Reading mutations in a minibinder against a NUDIX protein

The target, a NUDIX domain-containing protein from a Dehalococcoidia bacterium: MALPEGRYCPYCGEGLLREPVDGRDLSEEALKPACRNCGYVHLDAPTPVAGALVERDGEVLLVRPHGAEEFALVGGYPEPYETIEEAAAREVREETGLEVQVERILGSYSCDPMGRNLVLVVCVARVVGGDFRLQEEELAEGGWFALDGLPAWPEGWPLQDVFADHGWEGNR

The starting binder, a 65-residue minibinder: MKMTLEELQKELEKYIKKVRKSSGEEAKELFEEFEEILDEKGGKESVALAEELQKKAEMKILKFQ

Modelled complex:
Amino acid sequence: MALPEGRYCPYCGEGLLREPVDGRDLSEEALKPACRNCGYVHLDAPTPVAGALVERDGEVLLVRPHGAEEFALVGGYPEPYETIEEAAAREVREETGLEVQVERILGSYSCDPMGRNLVLVVCVARVVGGDFRLQEEELAEGGWFALDGLPAWPEGWPLQDVFADHGWEGNR
Amino acid sequence: MKMTLEELQKELEKYIKKVRKSSGEEAKELFEEFEEILDEKGGKESVALAEELQKKAEMKILKFQ
Repeated sequence: MALPEGRYCPYCGEGLLREPVDGRDLSEEALKPACRNCGYVHLDAPTPVAGALVERDGEVLLVRPHGAEEFALVGGYPEPYETIEEAAAREVREETGLEVQVERILGSYSCDPMGRNLVLVVCVARVVGGDFRLQEEELAEGGWFALDGLPAWPEGWPLQDVFADHGWEGNR
Repeated sequence: MKMTLEELQKELEKYIKKVRKSSGEEAKELFEEFEEILDEKGGKESVALAEELQKKAEMKILKFQ
């Protein structure tokens, strides 16, 4: 089992113990990891991840990290005090050199890739500037894909749900 | 018996480089290896180091759910 975010207290470094929430329920599902030294309680809130669905002329921007067989949206974790929209735009600029304007949030998708709950929030964006240049240290490939010729991805991955919400059917 | 913070940061850099080139499944295994190194340390420095690698590994595997 992967080390969960709530294993150690982020304030004092002591090990966390599972404690009753509000002191009433002793079931394993009700017990939250807590620090008996400082009183911190890990509430298991999902961590946001920004995704960018960047469109241009009937095509979508996709990238493939090194080691991966499938393409994905550009995305990453927000920096402190960033909105999701700001993070999406920044990640597009950092990974591809493109400047985009976020037009709307498409949706949010719960996922748990390593035992930590994440919520992927996908922004729909359009290109407003910049010159395409793939960040080759992190990415093996990237470019524009026609909406009716999207590459394959694993079934059940959030990208499939994203494309369905946007009105596409992904290729398999 | 115990690694210094500097030594642990050097180990983190090694694992980040490995994760950069890995598949999502390999990234998860690499994170678990690093966690075992950190488990003997404890404390908030270990939390920060684990989070840094965990985020890299999570990005490698978000395509697999």

The site combines target loops around Arg7 and Tyr8, His66, Tyr77, Pro113 to Arg116, and Glu137 and Glu138 with nonpolar strand residues such as Val49 and Leu120. Every structure and binding effect here is predicted by computation, not measured. Each mutant is made from the best design so far and compared with it.

1. Problem: I61V shortens Ile61, which rests on target Pro113 and Met114 from the binder's third helix. Would this be a step backward? Solution: Yes, predicted binding worsens, and the starting design stays. The mutant cannot be placed reliably. Valine may cover this nonpolar patch less well, at least in this version of the binder.

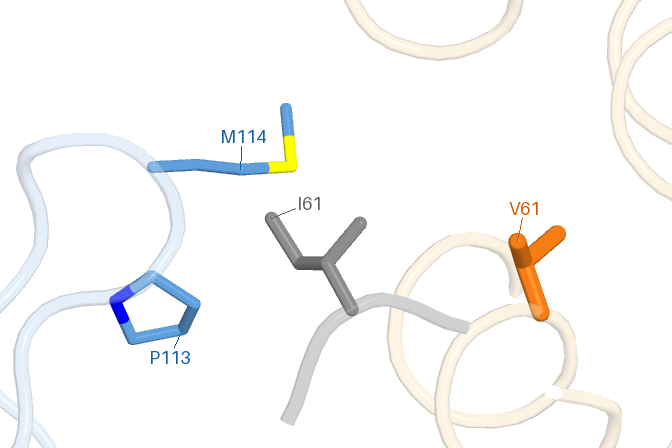
I61V laid onto the earlier design's pose beside target Pro113 and Met114, with the old side chain gray, the new one orange and target residues blue. Dashes in these pictures mark polar contacts in a single prediction; the text counts only contacts that most of the models share.

2. Problem: I61K puts a charge against target Pro113 and Met114, while F64S replaces a loop phenylalanine that grazes target Glu70 and Trp157. Would this mutant outcompete the best design so far? Solution: No, it is predicted to lose badly, with no dependable binding pose. Both mutations make nonpolar positions polar, and either could be responsible.

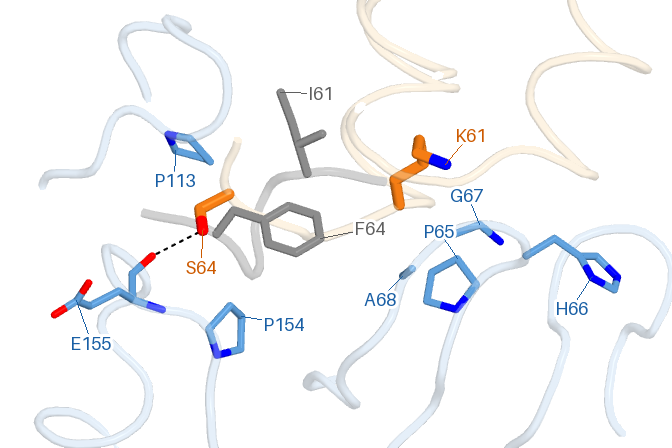
F64S and I61K, with target residues including Pro65, His66 and Pro113.

3. Problem: E35V, Q54F and A57K come together. Glu35 lies against target Leu3 and hydrogen-bonds to its backbone, Gln54 brushes target Leu3, Met114 and Arg116, and Ala57 sits on target Met114. Would swapping in this mutant improve our hit? Solution: No, a large predicted setback, with an uncertain pose. Valine cannot make the side-chain hydrogen bond, and the larger residues may crowd target Met114, but the effects cannot be separated.

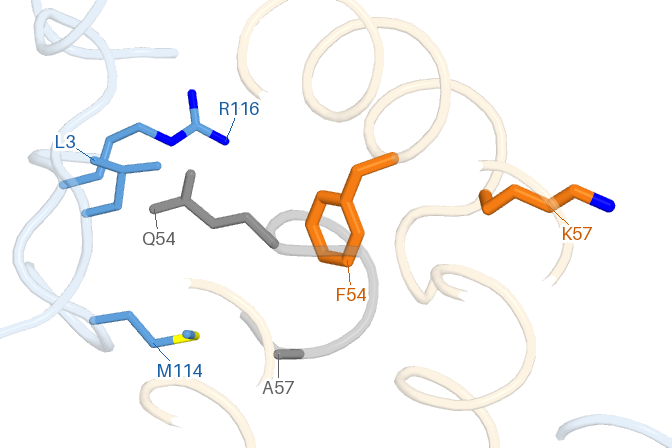
Q54F and A57K laid onto the earlier design's pose near target Leu3, Met114 and Arg116.

4. Problem: K21Y replaces a first-helix lysine that skims target His66 and Gly67. K63G removes a loop lysine lying against target Pro65, Ala72 and Trp157. Estimate whether the pair improves, impairs or maintains binding. Solution: It likely improves predicted binding, and both mutations are kept. Tyr21 settles on target His66, Gly63 makes little contact, and binder Phe64 now meets target Leu73 and Val74. The new ring may help, or glycine may free the tail to seat Phe64.

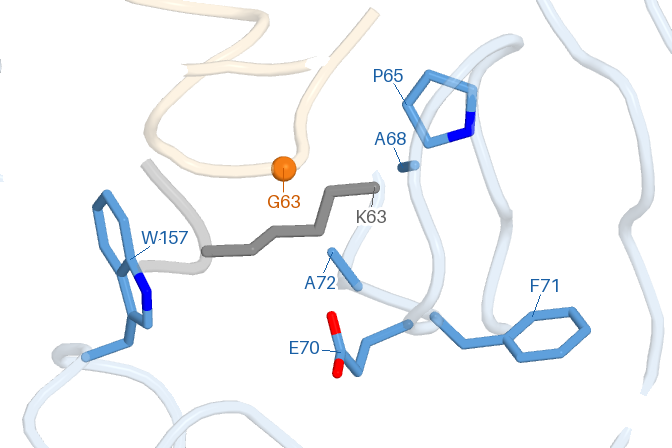
K63G, with target residues including Pro65, Ala72 and Trp157.

5. Problem: K55S and L62M alter third-helix residues that touch target Tyr77 and Pro113, respectively. Would this be a step backward? Solution: No, the prediction is more like standing still, and neither is kept. Ser55 still meets target Tyr77, while Met62 touches target Pro113, Leu118 and Trp157. Broader contact need not bring a net gain.

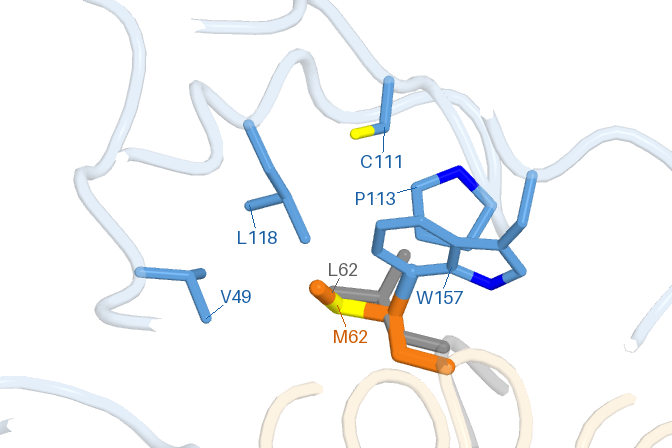
L62M, with target residues including Pro113, Leu118 and Trp157.

6. Problem: S23G changes a loop serine at the edge of target Gly67, and E35D shortens a second-helix glutamate now salt-bridged to target Arg7. Would this mutant outcompete the best design so far? Solution: No, it is expected to lose by a wide margin, and its placement is unclear. Glycine adds flexibility and aspartate favors helices less than glutamate, so either might unsettle the binder.

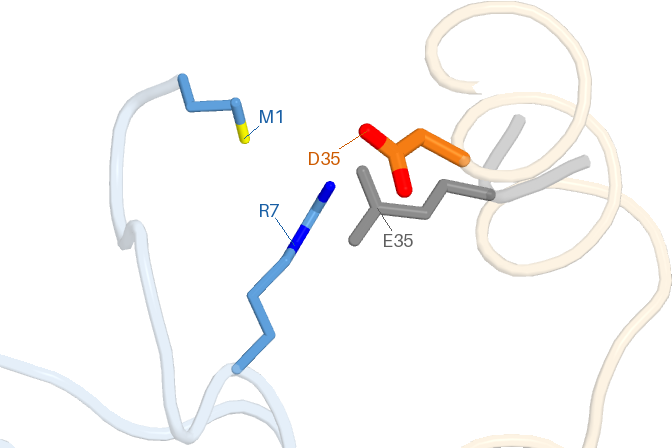
E35D laid onto the earlier design's pose near target Met1 and Arg7.

7. Problem: L62I reshapes a contact with target Pro113. F64D replaces the ring now nestled among target Val49, Leu73, Val74, Gly75 and Leu120. Would this swap improve our hit? Solution: No, a severe predicted setback, without a trustworthy pose. Burying a charge in that nonpolar pocket is a plausible cause, though L62I may contribute.

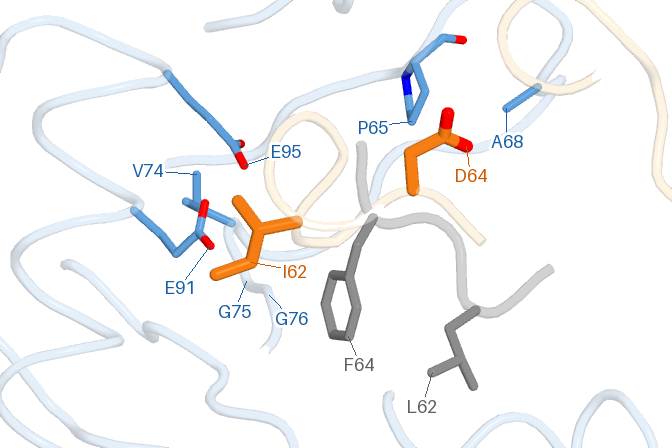
F64D and L62I laid onto the earlier design's pose, with target residues including Val74, Gly75 and Glu95.

8. Problem: F31L shrinks a second-helix contact with target Met114, and F64W enlarges the ring in the pocket by target Val49 and Leu120. Estimate the effect on binding. Solution: The pair likely impairs it, by prediction. Leu31 still touches target Met114. Trp64 gains target Gly51 but loses Leu73 and Val74. Elsewhere, binder Lys28 reaches target Met114 and binder Glu51 pairs with target Arg116. Tryptophan may fit awkwardly, or leucine may cover too little.

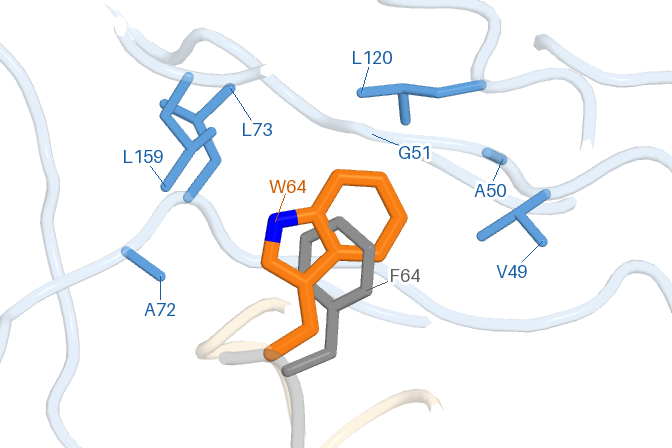
F64W, with target residues including Val49, Gly51, Leu73 and Leu120.

9. Problem: R20P replaces a first-helix arginine salt-bridged to target Glu137 and Glu138. E58Y replaces a third-helix glutamate that hydrogen-bonds to target Tyr77, pairs with Arg116 and touches Pro113, Met114 and Leu118. Would this be a step backward? Solution: Yes, predicted binding worsens sharply, and no clear pose emerges. Both mutations remove complementary charges, and proline may also disrupt its helix.

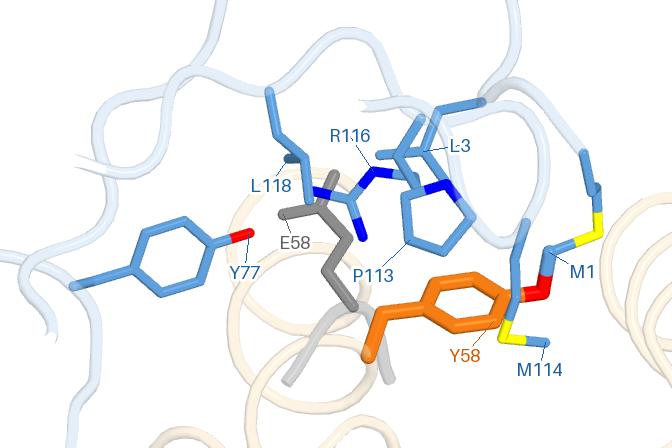
E58Y, with target residues including Tyr77, Met114 and Arg116.

10. Problem: E35M gives up the salt bridge to target Arg7, and F64M puts a flexible chain in the pocket by target Val49 and Leu120. Would this mutant outcompete the best design so far? Solution: Yes, the prediction says it would, and both mutations carry forward. Met35 meets target Pro4, and Met64 meets target Gly75 and Trp157. Binder Phe31 and Glu32 reach target Met1 and binder Lys28 reaches target Met114, while binder Met59 leaves target Gly76. Adaptable nonpolar packing may explain the gain, but neither methionine earns sole credit.

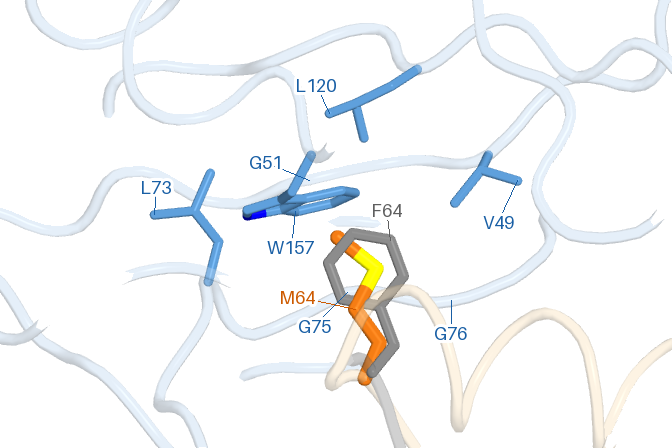
F64M, with target residues including Val49, Gly75, Leu120 and Trp157.

11. Problem: Q54L replaces a third-helix glutamine that now touches target Pro4 and hydrogen-bonds to target Glu5. Would this swap improve our hit? Solution: No, a major predicted setback, leaving the pose in doubt. Leucine is similar in size but has no amide, which suggests that this position needs a polar group.

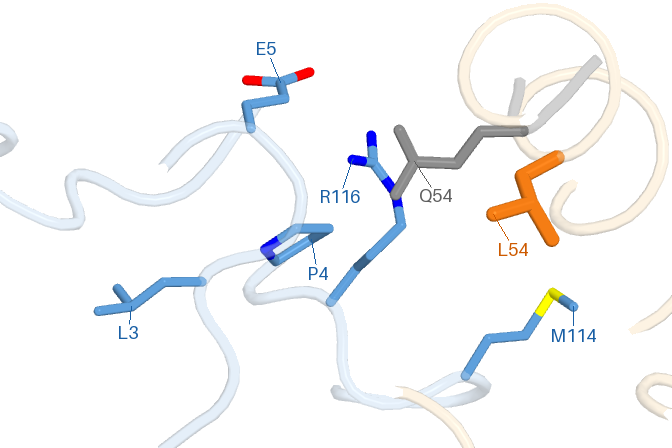
Q54L, with target residues including Pro4, Glu5 and Arg116.

12. Problem: Y21N removes the ring resting on target His66. Estimate whether it improves, impairs or maintains binding. Solution: It likely impairs predicted binding greatly, and the mutant finds no convincing position. Asparagine probably offers too little surface to the histidine, and it also suits a helix poorly.

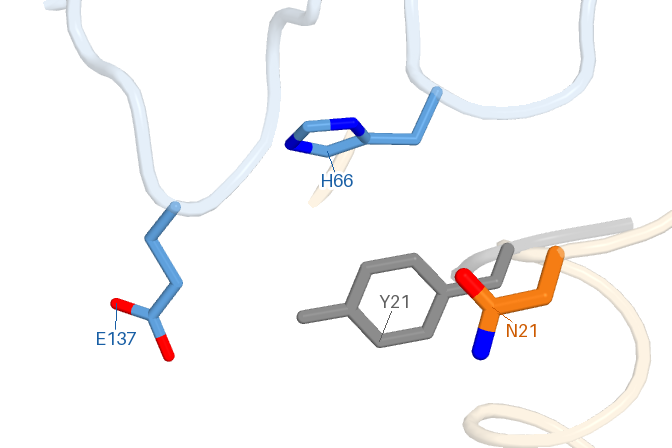
Y21N laid onto the earlier design's pose near target His66 and Glu137.

13. Problem: R20Y replaces the arginine paired with target Glu137 and Glu138. Would this be a step backward? Solution: Yes, a long one in the prediction, with no reliable pose. Tyrosine offers bulk without charge, so the salt bridges probably matter.

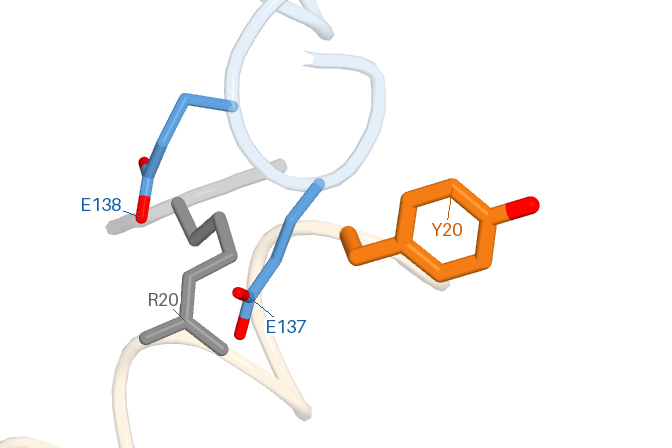
R20Y laid onto the earlier design's pose beside target Glu137 and Glu138.

14. Problem: Q54L, at the contact with target Pro4 and Glu5, is combined with I61V, over target Pro113 and Met114. Would this mutant outcompete the best design so far? Solution: No, it is predicted to fall far behind, its placement unresolved. Q54L does this alone, so we learn little about the valine.

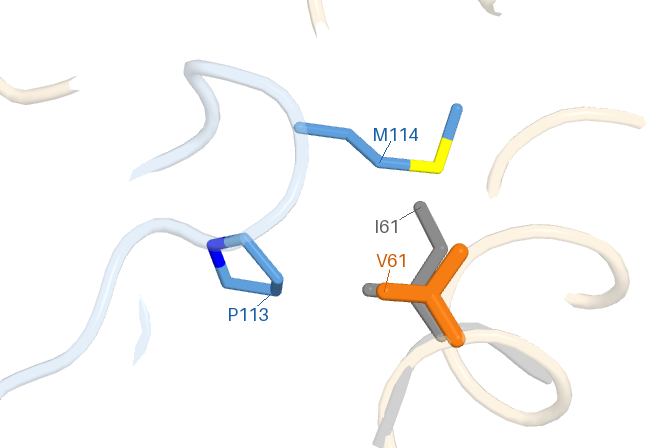
I61V beside target Pro113 and Met114.

15. Problem: Q65S shortens the binder's last residue, which leans on target Glu138 and Leu139. Would this swap improve our hit? Solution: Yes, a predicted improvement, and it is kept. Ser65 trades those contacts for a hydrogen bond to target Glu95. Its short hydroxyl side chain may help pin the tail.

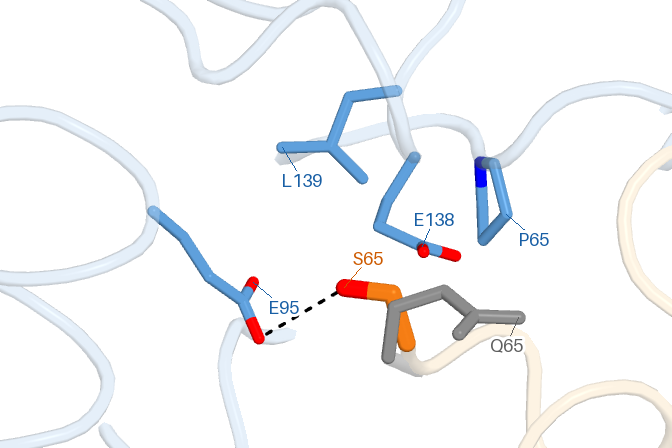
Q65S with target Pro65, Glu95, Glu138 and Leu139.

16. Problem: G24A changes a second-helix residue with no lasting target contact. In the third helix, V47E replaces a valine against target Pro4, Arg7 and Tyr8, and K55R replaces a lysine against target Tyr77. Estimate the effect on binding. Solution: The trio likely improves predicted binding and is kept. Glu47 forms a salt bridge with target Arg7 and a hydrogen bond to the Tyr8 backbone. Binder Met35 and Leu38 also engage target Tyr8, while some contacts with target Met1, Pro4 and Met114 fade. Arg55 stays on target Tyr77, despite the like charge of target Arg116 nearby. Glu47 is a plausible contributor, though Ala24, still away from the target, may steady its helix.

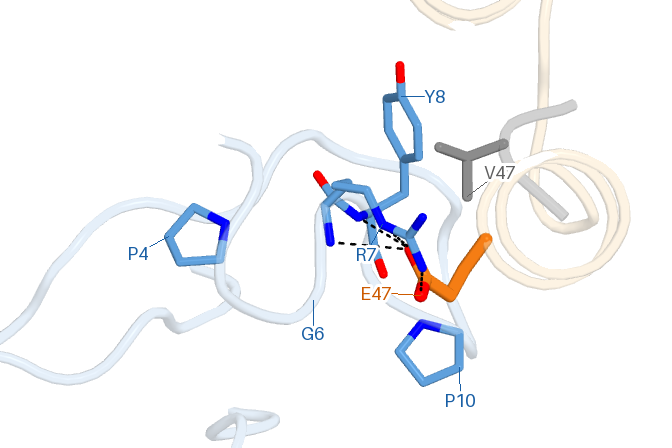
V47E, with target residues including Pro4, Arg7 and Tyr8.

17. Problem: E32Q neutralizes a second-helix residue that just reaches target Met1, and I61F enlarges the contact with target Pro113 and Met114. Would this be a step backward? Solution: Yes, modelled binding worsens. Gln32 rests on target Met1 and Phe61 retains both partners. However, binder Glu58 packs less against target Arg116, and binder Met59 shifts from target Val49 to Gly75 and Gly76 as binder Leu62 reaches Val49. The ring may nudge the third helix, though E32Q cannot be excluded.

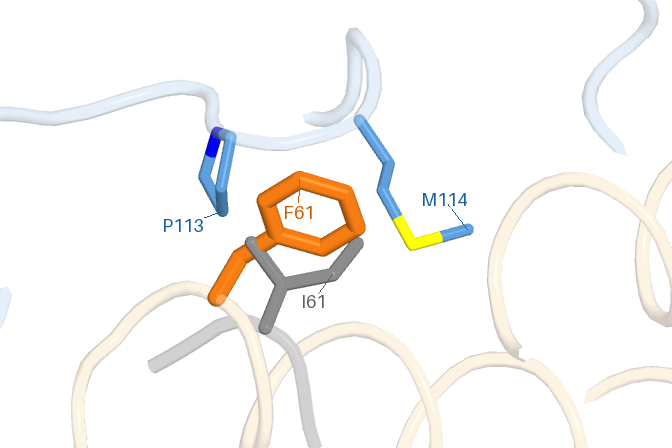
I61F beside target Pro113 and Met114.

18. Problem: M1S changes the binder's first residue, which has no consistent target contact, and I61V trims the side chain on target Pro113 and Met114. Would this mutant outcompete the best design so far? Solution: Plausibly not; they look evenly matched in the prediction, and neither mutation is kept. Ser1 remains uninvolved and Val61 holds both contacts. Unlike the starting design, this binder may have enough other anchors to tolerate valine.

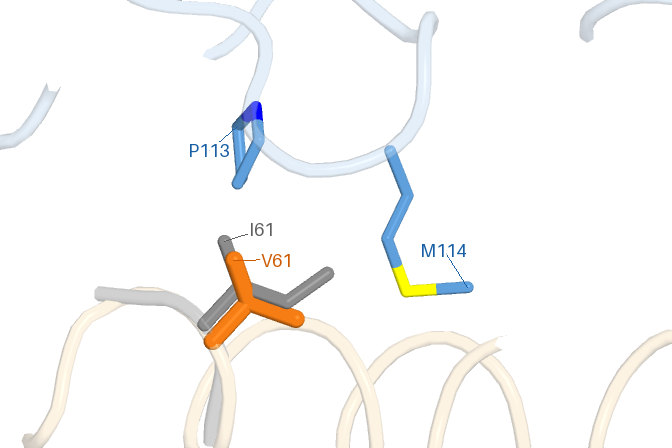
I61V against target Pro113 and Met114.

The overall best is mutant 16, predicted to bind far better than the start, with a confidently modelled interface. It carries K21Y, G24A, E35M, V47E, K55R, K63G, F64M and Q65S.

Its sequence: MKMTLEELQKELEKYIKKVRYSSAEEAKELFEEFMEILDEKGGKESEALAEELQRKAEMKILGMS

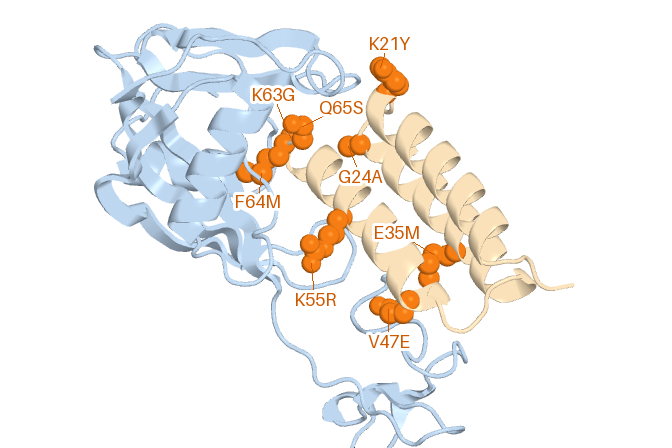
The whole final complex, with the target pale blue, the binder pale orange and side chains that differ from the start as orange spheres.

What does this target want? The clearest predictions, from single mutations, favor a positive Arg20 facing target Glu137 and Glu138, a broad Tyr21 on target His66, a polar Gln54, which ends up hydrogen-bonded to target Arg7, and a small Ser65 bonding to target Glu95.

With less certainty, since these positions mostly changed in combination, the predictions favor acidic binder residues at 47 and 58 opposite target Arg7 and Arg116, and methionine at 35 against target Tyr8. They also favor a medium-sized aliphatic residue at 61 on target Pro113 and Met114, and a flexible nonpolar one at 64, after Gly63, by target Gly75 and Leu120. They disfavor removing the charge at 20, asparagine at 21 and leucine at 54, and, more tentatively, charged residues or larger rings at 61 and 64.